# Nanobody swaps against an Amycolatopsis polyketide cyclase family protein

The target, a polyketide cyclase / dehydrase and lipid transport protein from an unclassified Amycolatopsis, presents a site where aromatic side chains are mixed with glycines and polar groups. The chemical problem is to cover oily surface while giving any buried polar atom a hydrogen-bond partner.

Target sequence, possibly one domain of the protein: MLAEAAGVVPRPPDEVFERLRGWLTAGGHPMRMDVDADRGFVAVQGGWWYRGEYRVTADPAGSRVEHRVVNAAEWGRWGVPLANRFFLGYREKVAAGFAGLLRELGGPE

Starting nanobody (VHH): QVQLVESGGGLVQAGDSLRLSCAASGRTLDVSAMGWFRQAPGKERERVASINTDTGSTDYADSVKGRFTISRDNAKRTLYLQMNTLKPEDTAVYYCAAQTFPLRAYWGQGTQVTVSS

Predicted structure:
């Protein structure tokens, strides 16, 4: 796992999930998109062998959104130090980008 | 909200050089990586080169190492692909791509490169 983030959005889970799916496709067609709507799960995968996973579940204040960034490539762990230099600063960028996403999911249309 | 526009494609002969450009606009401060991809007729889209926008670290497909160079001009918001010693198997539509967090990707429309023998 390369990074993770979580937060709460003051909207119902079904609405948040559909907004999230729309946001993920608004920039163009992702190379791969996996959806399990019954579990509130969506994942996207690009050509950099990154996989971004999202889960939307109910929360007393609306919805909980969880985000995980994983390396989906078939790299062995002995190669991780070289790959980690390519990913330097990744956790901070994920946290900042996720905070921005939460504002869009909870904001007006 | 990143827009990407490729240019510089064309018809060249084997052994020639060609430089592709990708102009980026919009909210580019959130971009974490950029790259060039290509798709030949009847084949799947493949990664050609990528660059980490913070560190400048690069990665290349084995088929282009030593021949292609990815670079970026931050002031002009432009990504380049210098393609030297072109081969007929380099013929493809070349796409510029940008990745933001959390892992949203943006794609250009593509530019055709044709290498004749």
């Amino acid at each position: 796992m390369l990074a993770e983030a979580a937060g709460v959005v003051p909207r119902p889970p079904d609405e948040v999930f559909e907004r999230l799916r729309g946001w993920l496709t608004a920039g163009g067609h992702p190379m791969r998109m996996d959806v399990d709507a019954d579990r509130g799960f969506v994942a996207v995968q690009g050509g950099w062998w990154y996989r971004g996973e999202y889960r939307v579940t109910a929360d007393p204040a609306g919805s909980r959104v969880e985000h995980r960034v994983v390396n989906a490539a078939e790299w062995g762990r002995w190669g991780v130090p070289l790959a980690n230099r390519f990913f330097l600063g990744y956790r901070e960028k994920v946290a900042a980008g996720f905070a921005g996403l939460l504002r869009e999911l909870g904001g007006p249309e | 909200q990143v827009q990407l526009v490729e240019s510089g494609g064309g018809l060249v002969q084997a052994g020639d050089s060609l430089r592709l450009s990708c102009a980026a606009s919009g909210r580019t401060l959130d971009v974490s990586a950029m790259g060039w991809f290509r798709q030949a007729p009847g084949k799947e889209r493949e990664r050609v080169a990528s660059i980490n926008t913070d560190t400048g670290s690069t990665d290349y497909a084995d088929s282009v190492k030593g021949r292609f160079t990815i670079s970026r001009d931050n002031a002009k918001r432009t990504l380049y692909l210098q393609m030297n010693t072109l081969k007929p198997e380099d013929t493809a539509v070349y796409y510029c791509a940008a990745q933001t967090f959390p892992l949203r990707a943006y794609w250009g429309q593509g530019t055709q490169v044709t290498v004749s023998s």

All structures here are computational predictions, and all outcomes are computed from their interfaces, with nothing measured. Numbering runs sequentially along each chain, without an antibody scheme. Each trial applies its swaps to the binder's parent sequence, the best design so far. The first parent sequence is the starting nanobody, which has no reliable placement on the target.

## S50I

With S50I in CDR2, the binder is predicted to underperform the parent sequence. Isoleucine replaces a small hydroxyl side chain with branched hydrocarbon, but neither version docks convincingly, so no contact explains the loss.

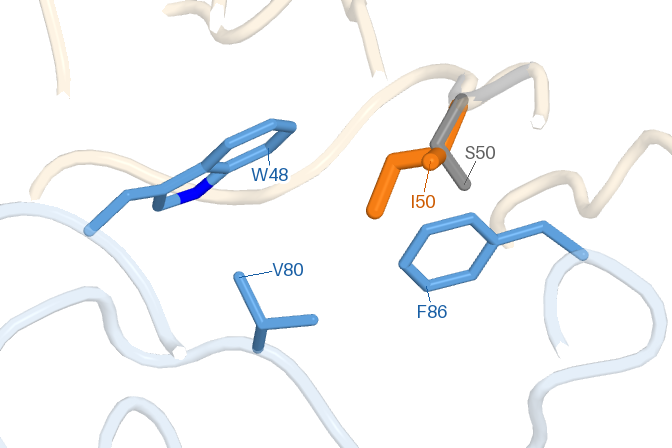
Binder S50I near target W48, V80 and F86, with the old binder laid onto the new pose, the old side chain gray, the new one orange and target residues blue. In every panel, a dashed line is a polar contact in that particular model; only those that persist from model to model count as bonds in the text.

## Q99A+A105M

According to the prediction, the Q99A+A105M variant binds worse than the parent sequence. CDR3 loses an amide and gains a flexible nonpolar side chain. The pose stays uncertain, and the swaps cannot be judged separately.

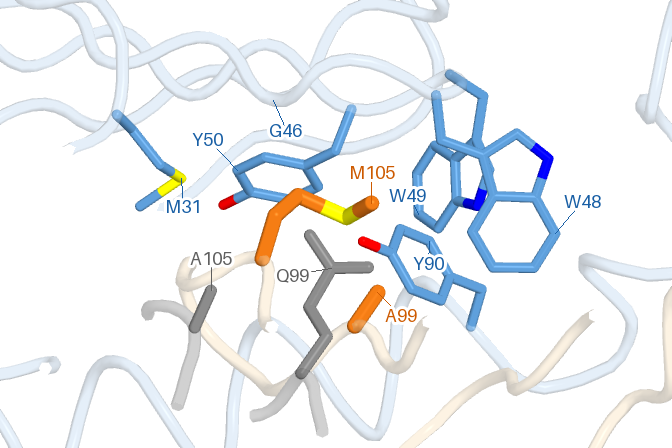
Binder Q99A and A105M with target M31, G46, W48, W49, Y50 and Y90.

## S32N

S32N, in CDR1, is probably a neutral change for predicted binding. The asparagine grazes target Y50, Y90 and K93, whereas the serine has no dependable placement. Such light contact apparently adds little, and the parent sequence stays.

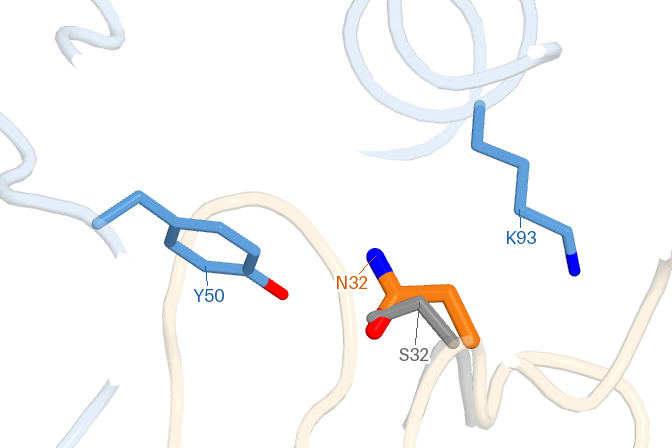
Binder S32N with target Y50 and K93.

## D54Y+S57N+Y106S

With D54Y+S57N+Y106S applied, modelled binding is reduced. CDR2 trades an acid for an aromatic ring and gains an amide, while CDR3 loses a ring. Neither sequence settles on the target, leaving the cause open.

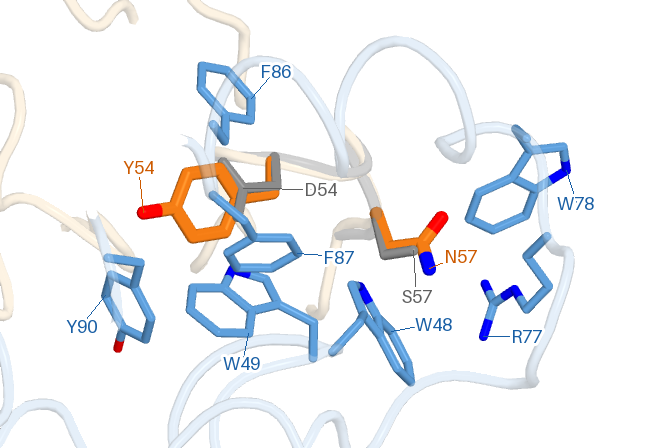
Binder D54Y and S57N near target W48, W49, F86, F87 and Y90, with the old binder laid onto the new pose.

## D54E+T55A+F101R

Against the target, D54E+T55A+F101R is predicted to perform worse than the parent sequence. The swaps lengthen an acid and remove a hydroxyl in CDR2, and replace a CDR3 ring with a positive charge. There is still no trustworthy interface to interpret.

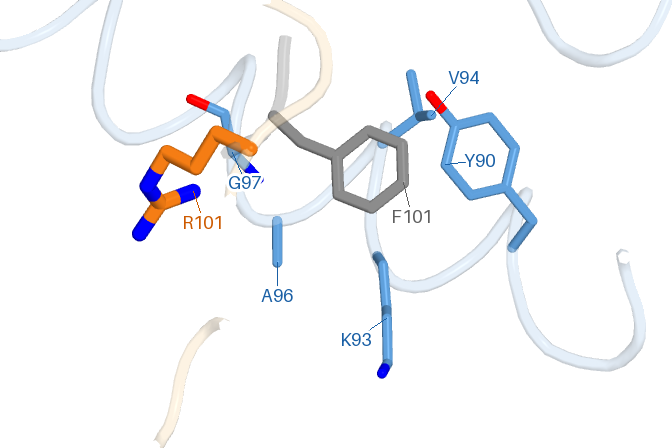
Binder F101R with target Y90, K93, V94, A96 and G97.

## F101L+L103F+R104Q

With F101L+L103F+R104Q in place, the binder appears to trail the parent sequence in the prediction. Moving the ring along CDR3 and removing a charge leaves the docking unresolved, so contacts offer no explanation.

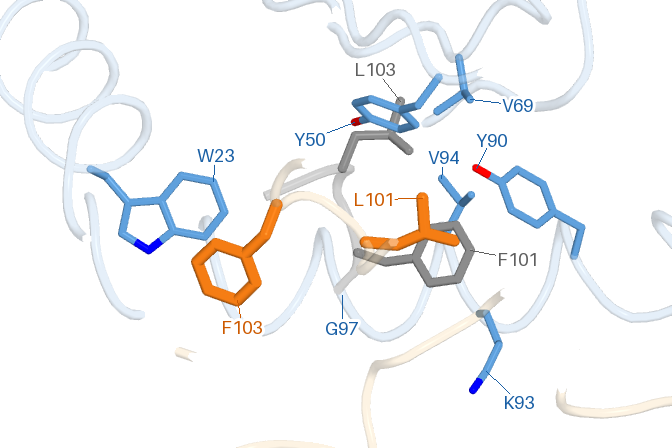
Binder F101L and L103F with target W23, Y50, V69, Y90, K93, V94 and G97.

## Q99S+F101Y+A105S

The prediction has Q99S+F101Y+A105S binding worse than the parent sequence. CDR3 gains hydroxyl groups at all three positions, but no dependable pose shows whether they find partners.

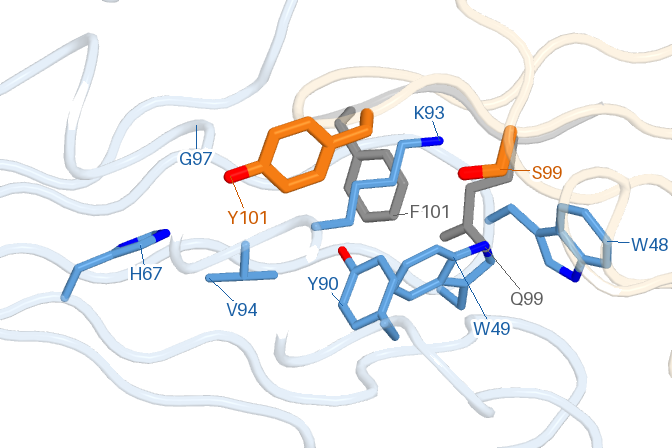
Binder Q99S and F101Y near target W48, W49, H67, Y90, K93, V94 and G97, with the old binder laid onto the new pose.

## S50M+P102V+A105H

S50M+P102V+A105H is predicted to be a far better binder, and it becomes the parent sequence. A defined interface now appears. In CDR2, M50 lies against target W48. In CDR3, H105 meets target G46, and V102 nestles among target W23, H67, G97 and F98 while its backbone hydrogen-bonds to target Y54.

Valine suits these nonpolar surroundings. Unlike proline, it also has a backbone NH and allows more backbone conformations, which may help seat the loop. The swaps arrive together, however, so the gain belongs to the set.

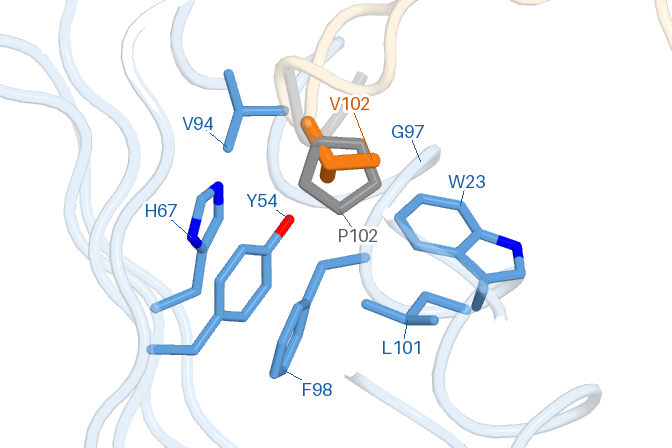
Binder P102V with target W23, Y54, H67, V94, G97, F98 and L101.

## A33L+S57Q

With A33L+S57Q applied, expected binding is sharply reduced, and the defined pose disappears. In the parent sequence, A33 of CDR1 rests against target W48, while S57 of CDR2 makes no consistent contact. Leucine may be too large beside the tryptophan, though the glutamine could also contribute.

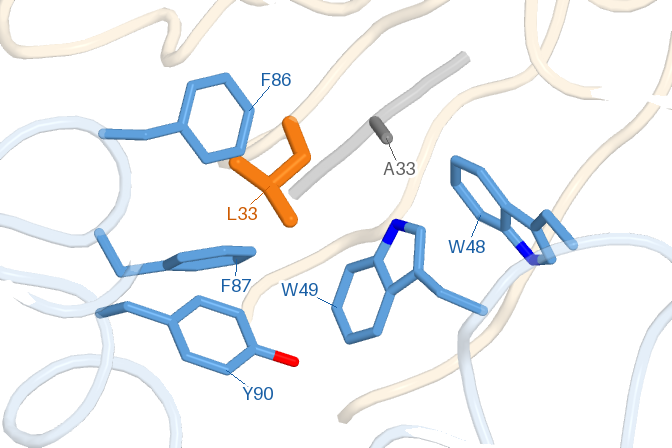
Binder A33L with target W48, W49, F86, F87 and Y90.

## S57N+R104L

Against the target, S57N+R104L is computed to perform far worse than the parent sequence and no longer docks reliably. R104 in CDR3 lies along target W23 and hydrogen-bonds to its backbone. Leucine keeps some hydrocarbon but cannot donate a side-chain hydrogen bond. That is a plausible cause, although S57N is not tested apart from it.

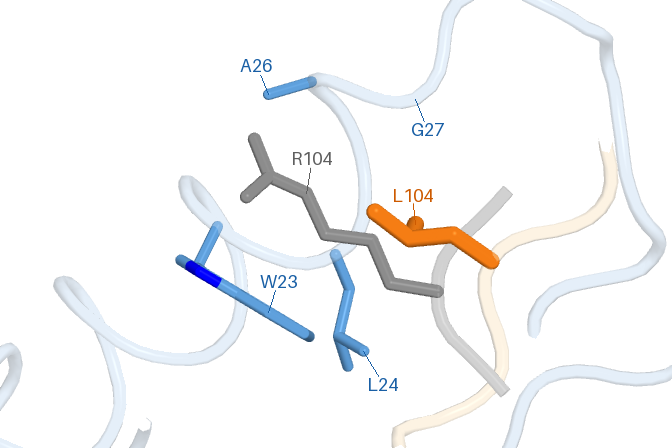
Binder R104L with target W23, L24, A26 and G27.

## A98G+F101A

With A98G+F101A in CDR3, the binder is predicted to fall far behind the parent sequence, and its placement becomes uncertain. A98 only brushes target W48, but F101 covers target Y90, K93 and V94. Alanine cannot fill the ring's space, and glycine may loosen the base of the loop. Either could matter.

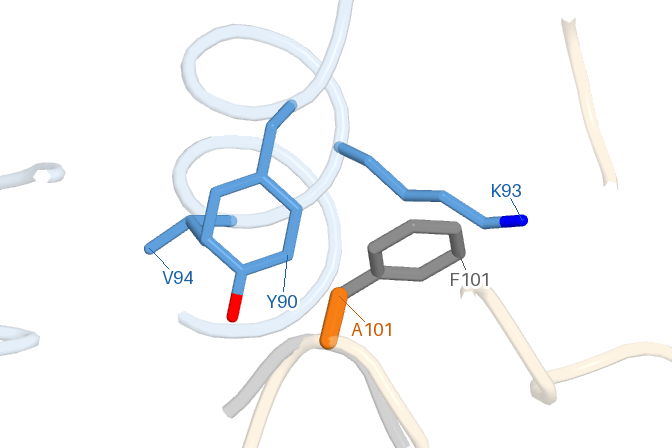
Binder F101A with target Y90, K93 and V94.

## A97G

According to the prediction, A97G binds far worse than the parent sequence. Removing one methyl group at the start of CDR3 is enough to lose the pose. The alanine's faint contact with target W48 hardly explains this, so it may instead support the loop's shape.

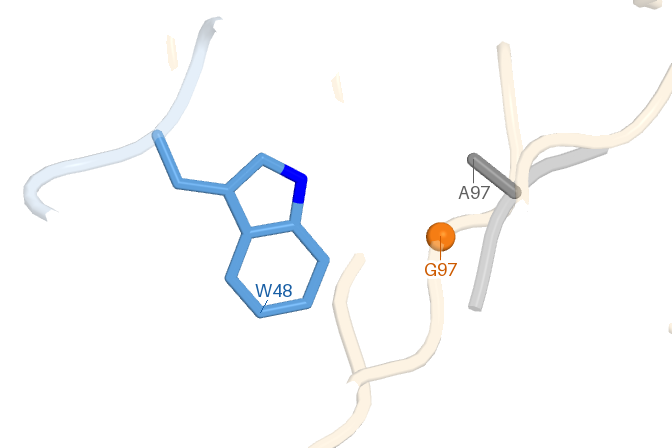
Binder A97G with target W48.

## S32G+T55V+F101K

S32G+T55V+F101K is predicted to be a far worse binder, with no settled pose. Binder S32 and T55 have no regular target contacts, which directs suspicion toward F101K. It removes the ring from target Y90, K93 and V94 and would put a positive charge near the target's lysine. Indirect effects of the other swaps remain possible.

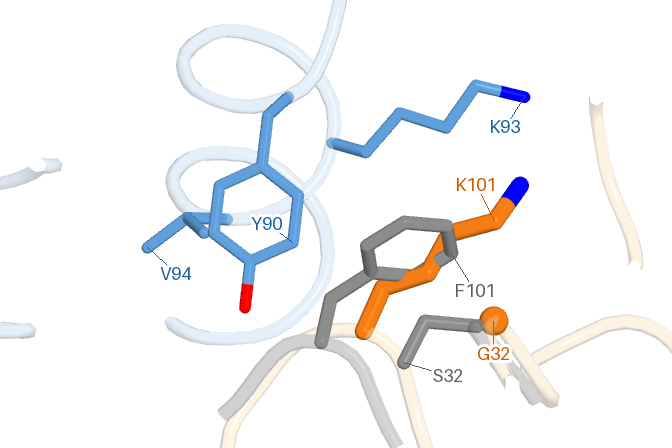
Binder S32G and F101K with target Y90, K93 and V94, the variant laid onto the earlier design's pose.

## F101Y

With F101Y applied, modelled binding is enhanced, and the variant becomes the parent sequence. Tyrosine keeps the ring's contacts with target Y90, K93 and V94 and adds a hydrogen bond to K93. That bond likely accounts for the gain, even though binder V102 loses contact with target H67.

The same swap is part of the unsuccessful Q99S+F101Y+A105S variant, so its benefit may need an already seated loop, or may be masked there by the serines.

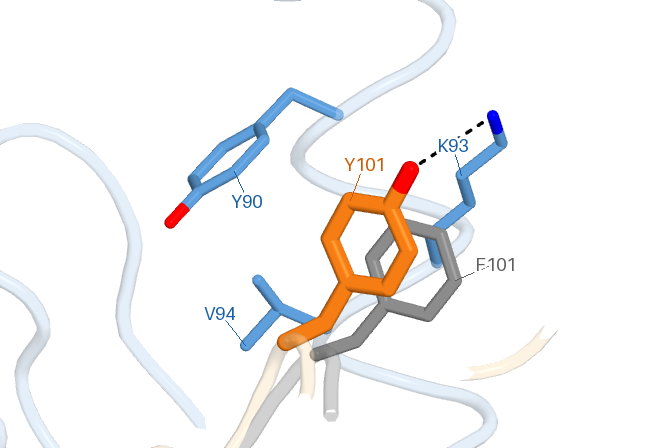
Binder F101Y with target Y90, K93 and V94.

## A97S+L103V+Y106L

Against the target, A97S+L103V+Y106L is predicted to perform far worse than the parent sequence. S97 gives up the alanine's contact with target W48, and L106 only skims target G27, which the tyrosine covers. Where L103 reaches target V44, Y50, R51, G52 and V69, valine meets target L24, Y50, G52 and Y54.

The changes spread from CDR3 to CDR2. Binder M50 and N52 both leave target W49, and N52 loses its hydrogen bond to target Y50 while picking up target F86. This suggests a shifted interface, with no single swap identifiable as the cause.

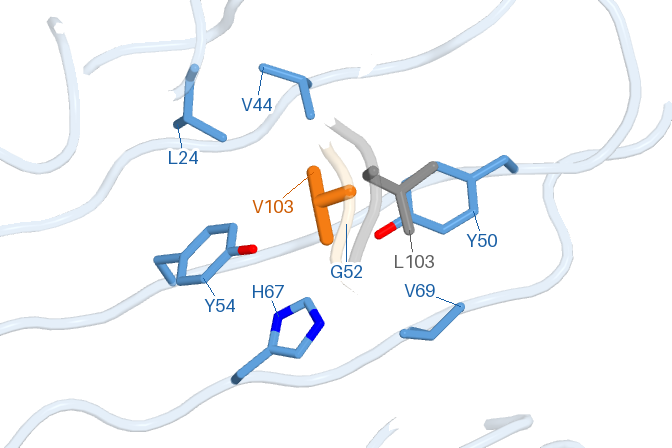
Binder L103V with target L24, V44, Y50, G52, Y54, H67 and V69.

## A33V

With A33V in place, the binder is predicted to underperform the parent sequence by a wide margin. The alanine sits against target W48, and the valine variant has no reliable pose. Together with the leucine variant, this suggests that position 33 has little room beyond a methyl group.

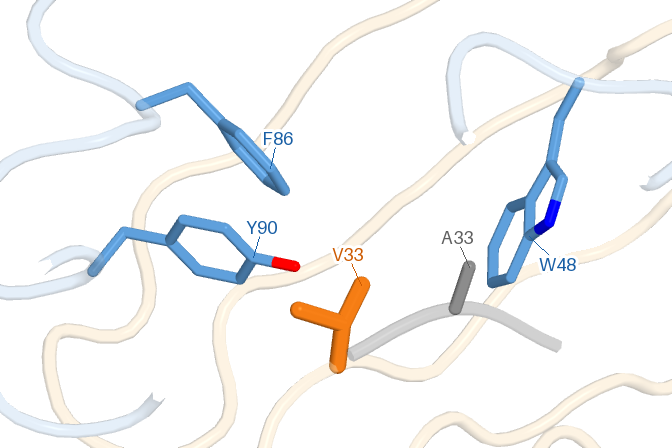
Binder A33V with target W48, F86 and Y90.

## S57L+L103G

According to the prediction, S57L+L103G binds better, and it becomes the parent sequence. In CDR2, a glancing contact with target W49 gives way to equally light ones with target W48 and G79. In CDR3, glycine surrenders the leucine's packing and forms a backbone hydrogen bond to target Y50.

Other contacts also go: binder M50 with target W49, binder A97 with target W48, and the hydrogen bond from binder N52 to target Y50. Glycine may let the backbone approach more favorably, but the contacts do not fully explain the gain, and S57L may share in it.

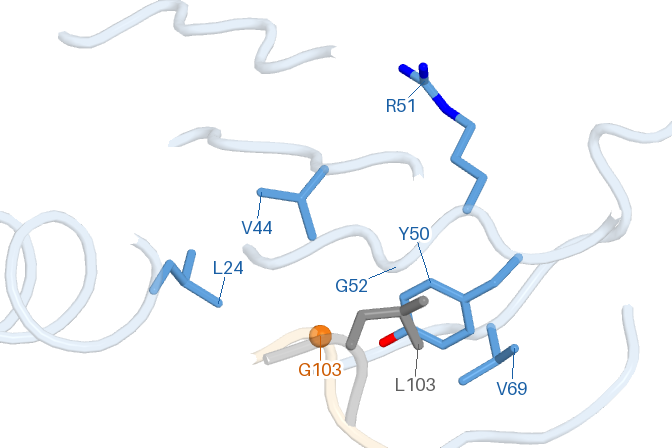
Binder L103G with target L24, V44, Y50, R51, G52 and V69.

## N52W+Q99N+G103F

N52W+Q99N+G103F is predicted to be a worse binder. In CDR2, position 52 moves from target W48 to W49 and Y50. In CDR3, the shorter N99 meets target W48 but loses the glutamine's packing and hydrogen bond at target G46. F103 spreads across target V44, Y50, R51, G52, H67 and V69, without the glycine's backbone bond to Y50.

Binder T55, D59 and H105 gain contacts with target F86, W49 and W48 respectively, while binder V102 leaves target V94. The added packing apparently does not repay the lost hydrogen bonds, and the parent sequence stays.

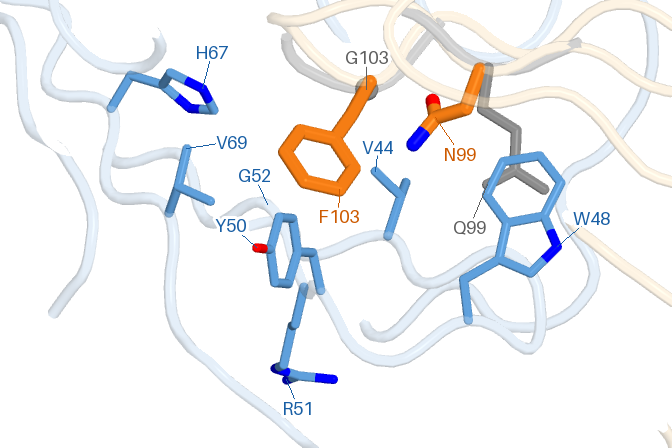
Binder Q99N and G103F with target V44, W48, Y50, R51, G52, H67 and V69.

## The resulting design

The best design overall carries S50M+S57L+F101Y+P102V+L103G+A105H. It has a confidently modelled interface and is predicted to bind far better than the starting nanobody.

Final sequence: QVQLVESGGGLVQAGDSLRLSCAASGRTLDVSAMGWFRQAPGKERERVAMINTDTGLTDYADSVKGRFTISRDNAKRTLYLQMNTLKPEDTAVYYCAAQTYVGRHYWGQGTQVTVSS

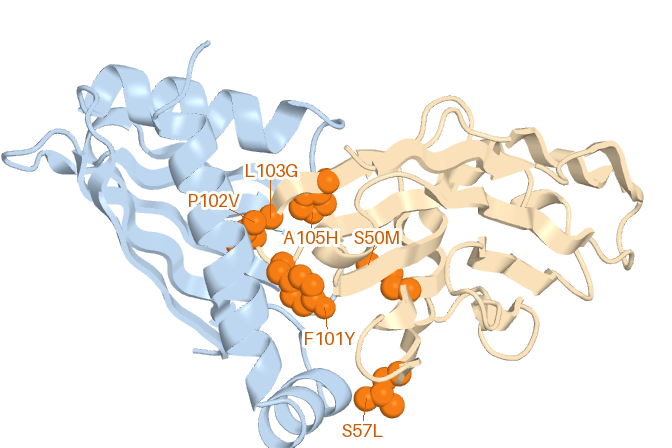
The whole final complex, with the target pale blue, the binder pale orange and side chains that differ from the start as orange spheres.

## What this target wants

The predictions favor an interface led by CDR3. Position 101 suits an aromatic ring against target Y90, K93 and V94, preferably tyrosine for its hydrogen bond to K93. A compact nonpolar V102 fits target W23, V94, G97 and F98, and the backbones of V102 and G103 bond to target Y54 and Y50. Long hydrogen-bond donors, Q99 and R104, reach the target backbone at G46 and W23. H105 rests on target P30 and V44, and Y106 covers target G27. Among these preferences, only tyrosine over phenylalanine at 101 is isolated by a single swap.

Around this loop, binder M50, N52 and D59 gather on target W48, and binder D54 forms a salt bridge with target K93. In the framework, F37, R47 and W107 engage target M31, G47 and the G27–H29 loop, though no trial tests them.

The predictions argue most directly against enlarging A33 or reducing A97 to glycine. Combined swaps also caution against losing the ring at 101 or the arginine at 104, and against adding bulk at the expense of hydrogen bonds to the target.